Our target was a bacterial acetoacetate decarboxylase, with this sequence: MHASPWIHRSFTAPFTTTGRSALVPPPPWHYAGWLLNVAFRFDAAAAAALVPPAAGQATGRGCVHFADWQATTDGHELLDPVMAQYRETIVVLELERPDGSRCMYCPAIWVDQDISMLRGLLQGWPKKMGSTWLTRSLPLDHPAAAPCRAGSRLGASLAVKDRRVLEARATLTGRPGLPLGFLAQPTIGAVGWPDLRQPRQLPEITLLRADIQGRVGGDWFDAEATLHLLPHPAEDIGLLGELSAEQASAGWLGITVTGALDV

The starting design was an 89-residue minibinder: SSTSRRREEAWDRFMELAERIRRDGATFRSLTEFQDALVEFIRALADEMDEDPSAAEELKRQAREGKRIFYDIVFNGGGGDDDDRRRRR

In silico complex, binder last:
Amino acid sequence: MHASPWIHRSFTAPFTTTGRSALVPPPPWHYAGWLLNVAFRFDAAAAAALVPPAAGQATGRGCVHFADWQATTDGHELLDPVMAQYRETIVVLELERPDGSRCMYCPAIWVDQDISMLRGLLQGWPKKMGSTWLTRSLPLDHPAAAPCRAGSRLGASLAVKDRRVLEARATLTGRPGLPLGFLAQPTIGAVGWPDLRQPRQLPEITLLRADIQGRVGGDWFDAEATLHLLPHPAEDIGLLGELSAEQASAGWLGITVTGALDV
Amino acid sequence: SSTSRRREEAWDRFMELAERIRRDGATFRSLTEFQDALVEFIRALADEMDEDPSAAEELKRQAREGKRIFYDIVFNGGGGDDDDRRRRR
């Protein structure tokens, strides 16, 4: 008896001949979301432990993004929102590159969904699990809606393993806002994985950036904000010390990830 | 007015950089210049809104258009069919 070859169709594990069990399907990955963005300053020397020198040198500016996302590959996940929805906190630090240009580097990022975590790890976003909350903005004239106009109040938080790490509060000003952080500059990250057949060997790292495409859906709305970073035993972003909030903005965004690019 | 001139000059610079990136492709350097141009444009526009509130809706429309163009270039590689710019015509 001659058996047919076993051919899997899974982009990621588990590997099956149907591919339906794969945790992450192949790109393109489409995302739409609501974000609160808070730019901040910090002591640039404090980033030394967080940023590989090959990526560049910290300028002392950064941004935190709190996001409420919906993601889909071909639309089917929108019919089953547990497959599509997740919240995210992103920290990026601005770098100056050797030629004087600027980029962002992501030393820390958290999501509340396994699919999103693995997608990020494939692209150089060093995702871990965390619990993000942010005020939703609804297009309603109602005290609970936080519509996008002057005076509306927004809050956000991140907790990791039951401890609060970041807190933000913001008030919309009514002025046009700016794209900040990863929304305005290319973001690079580091990819590397241990090989457990050599369990004492630390991985080599490679710098990548996500190949992000997409459209702006809405406007960015300017905000005044506060931002607080709290100590946590498992989070090295605490090494940045006190963060001084600067510009902030909120708005809706649609983007698509199609792959990754060399740096 | 001086704020209107500032906004118009910032818009012209922003559009010049957008055209250059569409033609030549994006680099970290050109994207840095482009981001700085957007910031100057939005700030100049906001200052003009403060001086002339009756223009606010028109200025907000231009701000949205600028941000749309910015994302079209930053996230769509210049928004054209120029994927093979190494074989220039």

The site consisted of target strands carrying R97, R102 and I212, and loops running from G174 to P186 and from G214 to W220. The binder met it mainly with its second and third helices. Every residue we mention numbered 97 or higher is the target's, and the rest are the binder's. All structures and outcomes here were computed from models of the complex, not measured. Each trial was compared with the best design so far, which we call the reference.

The first trial combined L45Y and F75M, and predicted binding was greatly reduced. L45, on helix 2, had only grazed the target's P176, whereas F75, on helix 3, had rested against I212, Q213, G214 and I255 and shared a backbone hydrogen bond with Q213. The mutant could not be placed reliably on the target. Either the bulkier tyrosine or the lost aromatic ring could have been responsible.

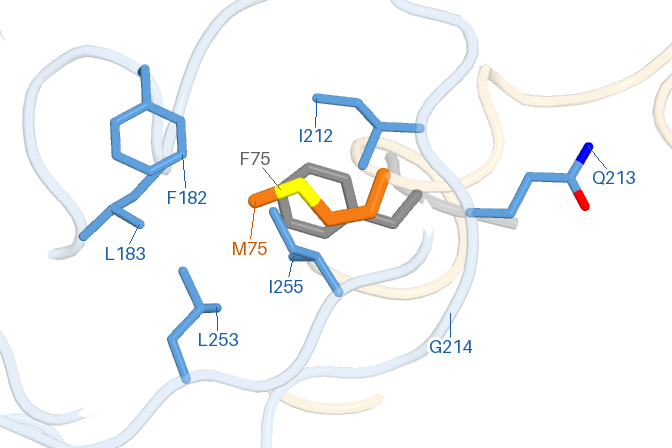
F75M, with the old side chain in gray, the new one in orange, and target residues including I212, Q213 and I255 in blue. Here and below, any dashes link polar atoms that lie close in one sampled model; some don't hold up in repeat predictions, and the text doesn't count them.

The next mutation, F70M, was computed to be unfavorable. F70, on helix 3, had lain against the target's P179 and A184, and with methionine there the model found no trustworthy placement. A flat, rigid ring probably covered these small nonpolar residues better than a flexible chain could.

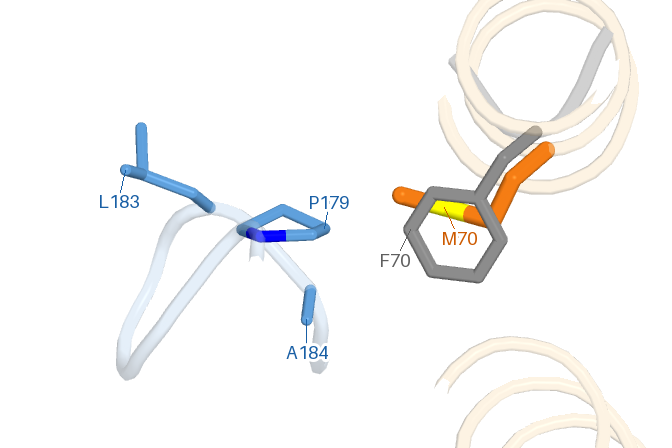
F70M beside target residues P179, L183 and A184.

With F75Y, predicted binding was essentially unchanged. Tyrosine stayed against I212, but exchanged phenylalanine's other contacts for one with R215 and a hydrogen bond to the backbone of F182. The site apparently accommodated the added hydroxyl without rewarding it.

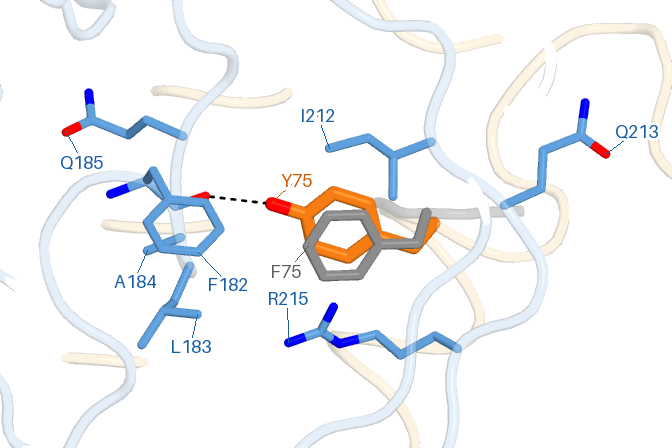
F75Y with target residues F182, I212, Q213 and R215.

Pairing T32N with D36W on helix 2 left predicted binding about where it was. Like threonine, N32 touched the target's R102 and hydrogen-bonded to its backbone, and it added a hydrogen bond to Q185. Meanwhile D36's salt bridge to R102 disappeared, and tryptophan found no lasting partner. A gain and a loss may have cancelled, though this trial alone could not show that.

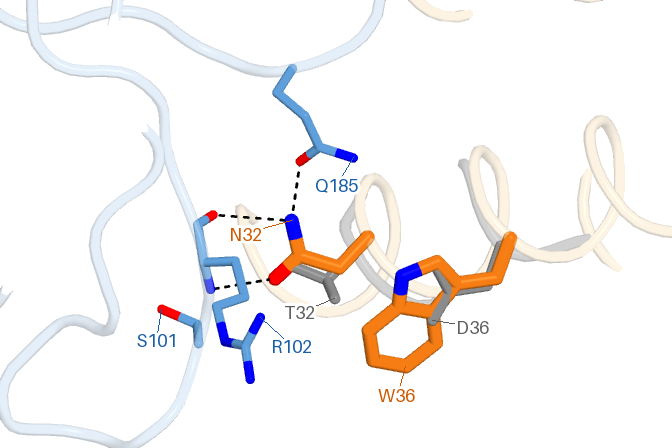
T32N and D36W near target residues S101, R102 and Q185.

K67H, on helix 3, was computed to be neutral. Lysine had hydrogen-bonded to the backbones of G177 and W220, leaned on P179 and formed a salt bridge with D219. Histidine kept the G177 bond and lay against W220. The binder's R64 took over the bridge to D219, which may have offset the losses.

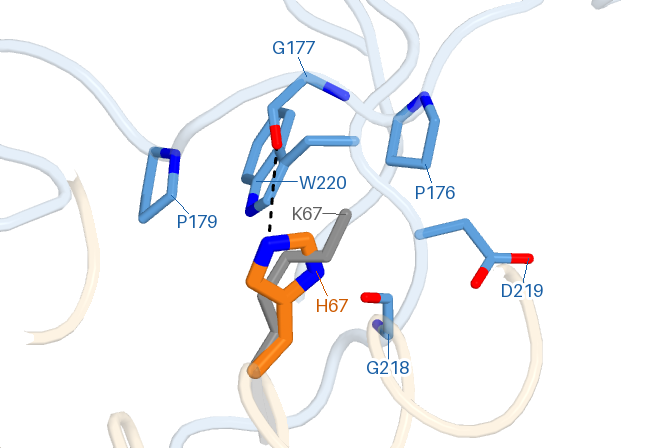
K67H among target residues G177, P179, D219 and W220.

At the same position, K67R also made no real difference to predicted binding. Arginine preserved the D219 salt bridge and touched P179 and W220, but gave up the backbone hydrogen bonds. Lysine's particular set of contacts thus seemed replaceable.

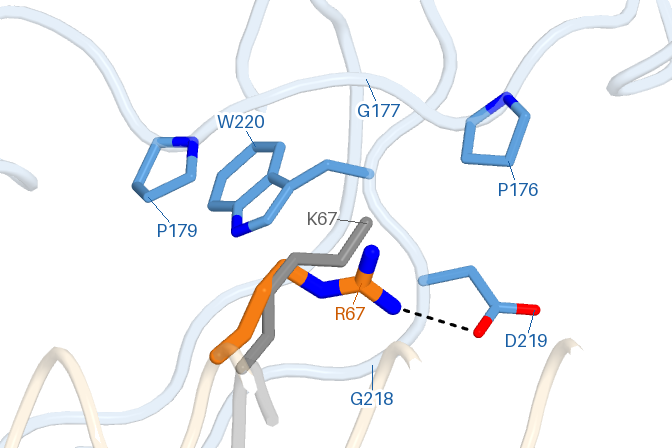
K67R alongside the target's G177, P179, D219 and W220.

Back on helix 2, Q35Y was predicted to stabilize the complex substantially. Glutamine had simply rested against A184. Tyrosine kept that contact, extended it to P179 and hydrogen-bonded to the P179 backbone. It likely suited this loop because its ring could cover nonpolar surface while its hydroxyl could reach a main-chain carbonyl. This design became the reference.

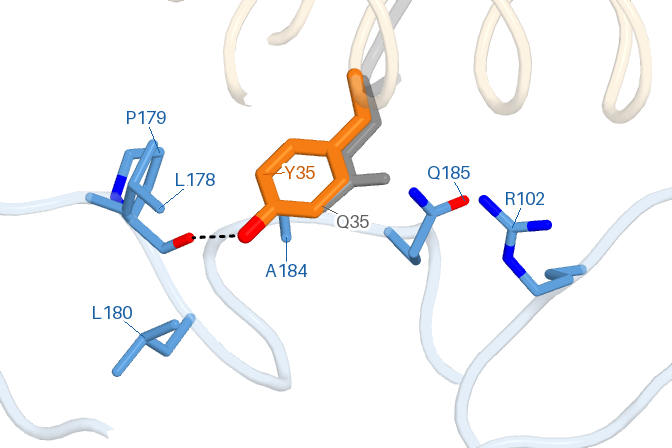
Q35Y with target residues P179, A184 and Q185.

Then came T32N on its own, and predicted binding was improved. Asparagine again held the contacts with R102 and added the hydrogen bond to Q185, while the binder's Y35 gained contact with Q185 too. The amide, longer than threonine's side chain, plausibly helped link the target's strand and loop. This fitted the idea that D36W had masked a benefit earlier, although Y35 had also arrived since then. N32 was carried forward.

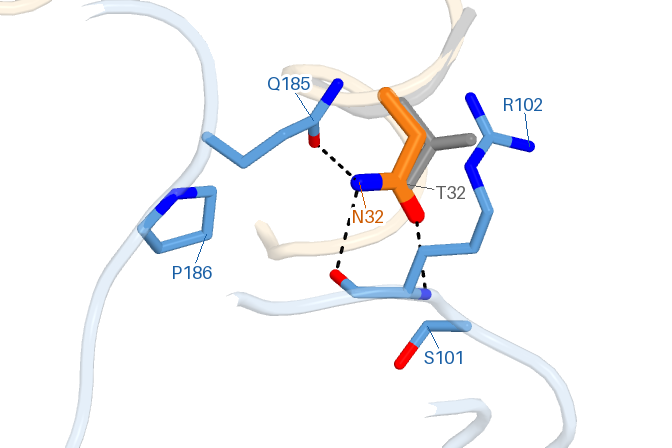
T32N next to target residues S101, R102 and Q185.

Changing that residue again, N32D was computed to be strongly unfavorable. Aspartate retained asparagine's contacts and even added a salt bridge to R102. Elsewhere, Y35 lost touch with Q185, L38 with L178 and R29 with S101, while Y71 gained L253. The contacts did not clearly explain so large a drop. Perhaps a partly buried charge near the binder's own D36 cost more than the salt bridge returned.

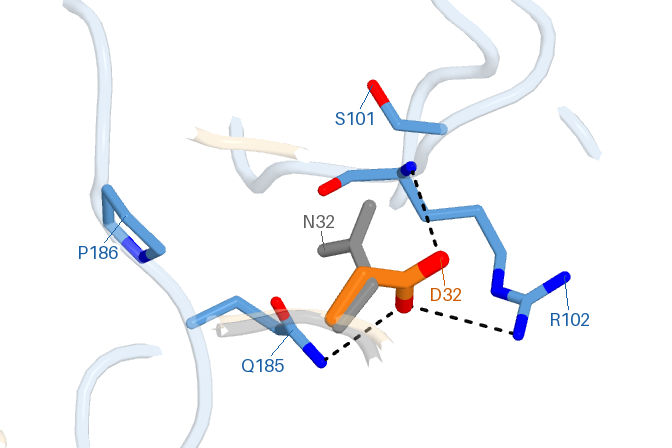
N32D next to the target's R102, Q185 and P186.

For R29K, near the start of helix 2, predicted binding was about the same. Lysine stayed against S101 but lacked arginine's hydrogen bond to the backbone of D99, suggesting that this bond contributed little.

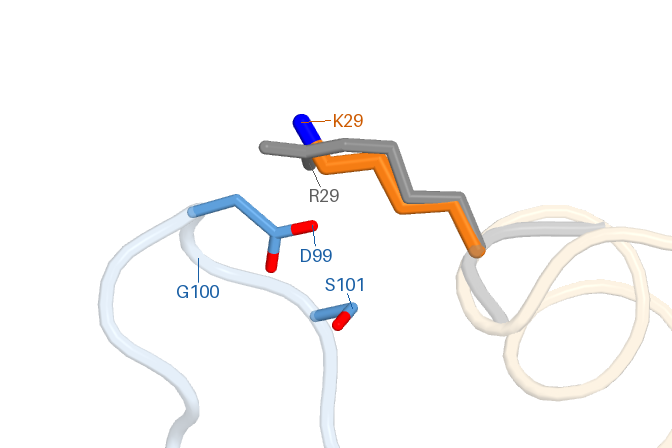
R29K near target residues D99, G100 and S101.

On helix 3, K67Y and Y71D were made together, and the pair was predicted to stabilize the complex. Y67 kept lysine's hydrogen bonds to the G177 and W220 backbones and lay against D219 and W220, with R64 supplying the D219 salt bridge. Y71 had touched P179 and W220 and hydrogen-bonded to the latter; D71 instead formed a salt bridge with R215. In effect, one tyrosine replaced another beside W220, and the target's arginine gained an acidic partner. Neither mutation was tested alone, so the credit belonged to the pair, and both entered the reference.

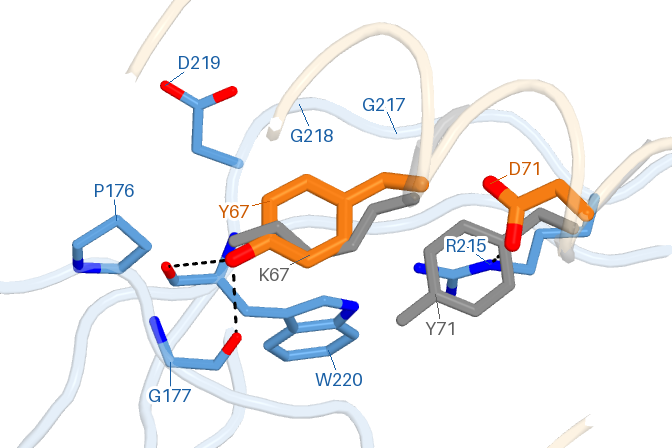
K67Y and Y71D with target residues G177, R215, D219 and W220.

The combination of R29E and R87Y left predicted binding effectively unchanged. Glutamate lost the D99 hydrogen bond and only brushed S101. Position 87, on helix 4, had no persistent target contact as either arginine or tyrosine. Even a charge reversal at 29 appeared tolerable in this pairing.

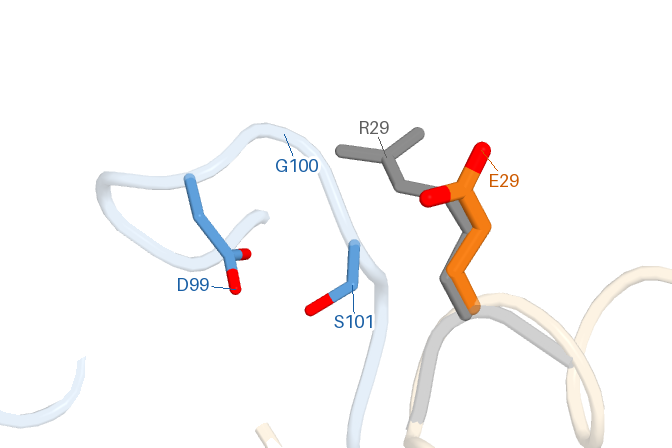
R29E beside the target's D99, G100 and S101.

R29L was likewise computed to be neutral. Leucine traded the D99 hydrogen bond for contact with S101. With basic, acidic and nonpolar residues all accepted, position 29 seemed to demand no particular chemistry.

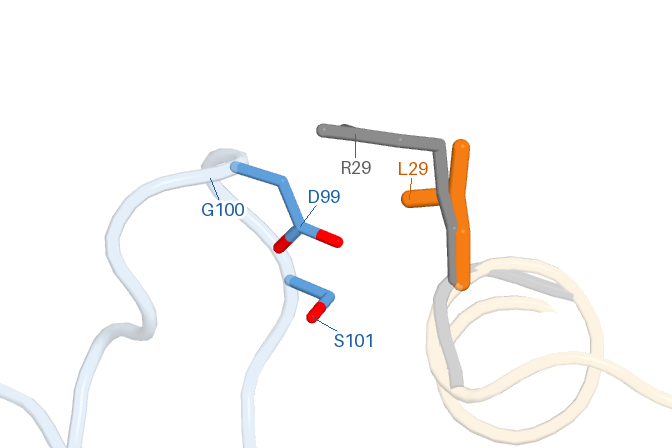
R29L beside target residues D99 and S101.

Next door, F28Y produced no appreciable change in predicted binding. Phenylalanine had nestled among R97, C103, P186, I188 and R209. Tyrosine kept R97, C103 and P186 but lost the others, and the binder's L31 slipped away from P186. The retained ring may have provided most of what mattered.

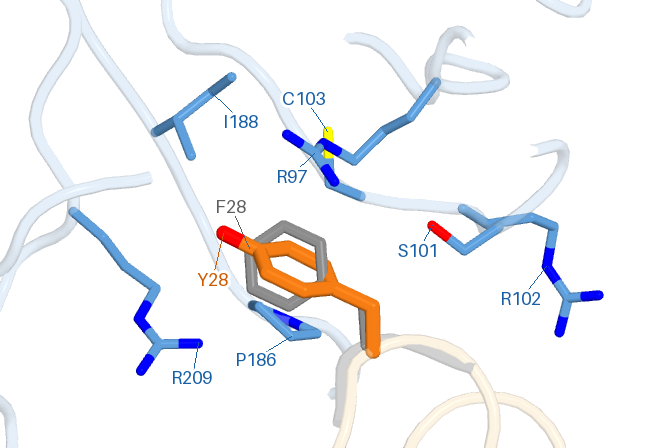
F28Y among target residues R97, C103, P186, I188 and R209.

With I42V, farther along helix 2, predicted binding held steady. Valine touched P176 and L178 just as isoleucine had, so the extra carbon seemed dispensable.

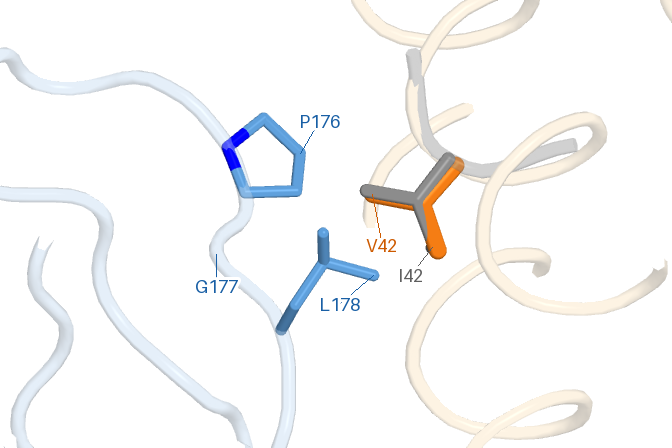
I42V with target residues P176, G177 and L178.

L31A, on the same helix, was predicted neither to stabilize nor to destabilize the complex. Alanine still reached P186, and D71 picked up a hydrogen bond to the G217 backbone. A methyl group was apparently enough here.

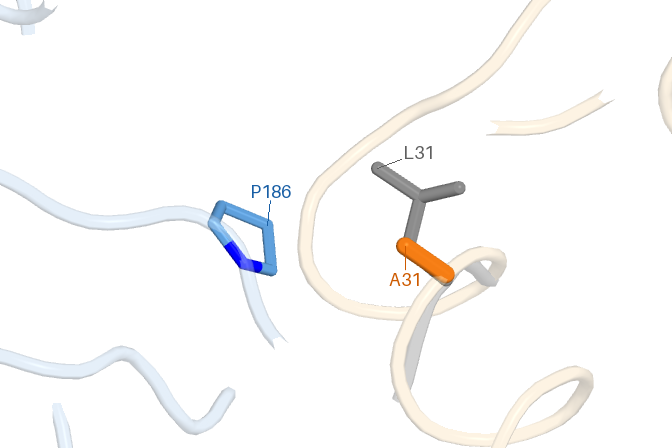
L31A against the target's P186.

The best design overall therefore carried T32N, Q35Y, K67Y and Y71D. It had a confidently modeled interface, and its predicted binding was greatly improved over the start. Its sequence was: SSTSRRREEAWDRFMELAERIRRDGATFRSLNEFYDALVEFIRALADEMDEDPSAAEELKRQAREGYRIFDDIVFNGGGGDDDDRRRRR

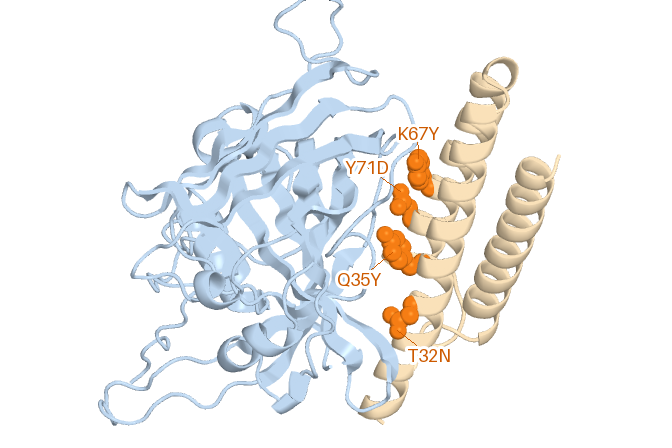
The final complex, with the target in pale blue, the binder in pale orange, and the side chains that differ from the start as orange spheres.

So what did this target want? Above all, the predictions favored aromatic rings against the loop bearing P179 and A184: tyrosine at 35, which also hydrogen-bonded to the backbone, and phenylalanine at 70. They favored a neutral amide at 32, linking R102 and Q185, and Y67 together with D71, facing W220 and R215. Either phenylalanine or tyrosine served at 28 and 75, smaller nonpolar residues sufficed at 31 and 42, and position 29 was permissive. The modeled interface also had salt bridges from D36 to R102, D47 and D50 to R175, and R64 to D219, though none of those binder residues was mutated alone.

The predictions argued against aspartate at 32, methionine at 70, and L45Y combined with F75M. An added hydrogen bond or salt bridge did not by itself ensure better predicted binding.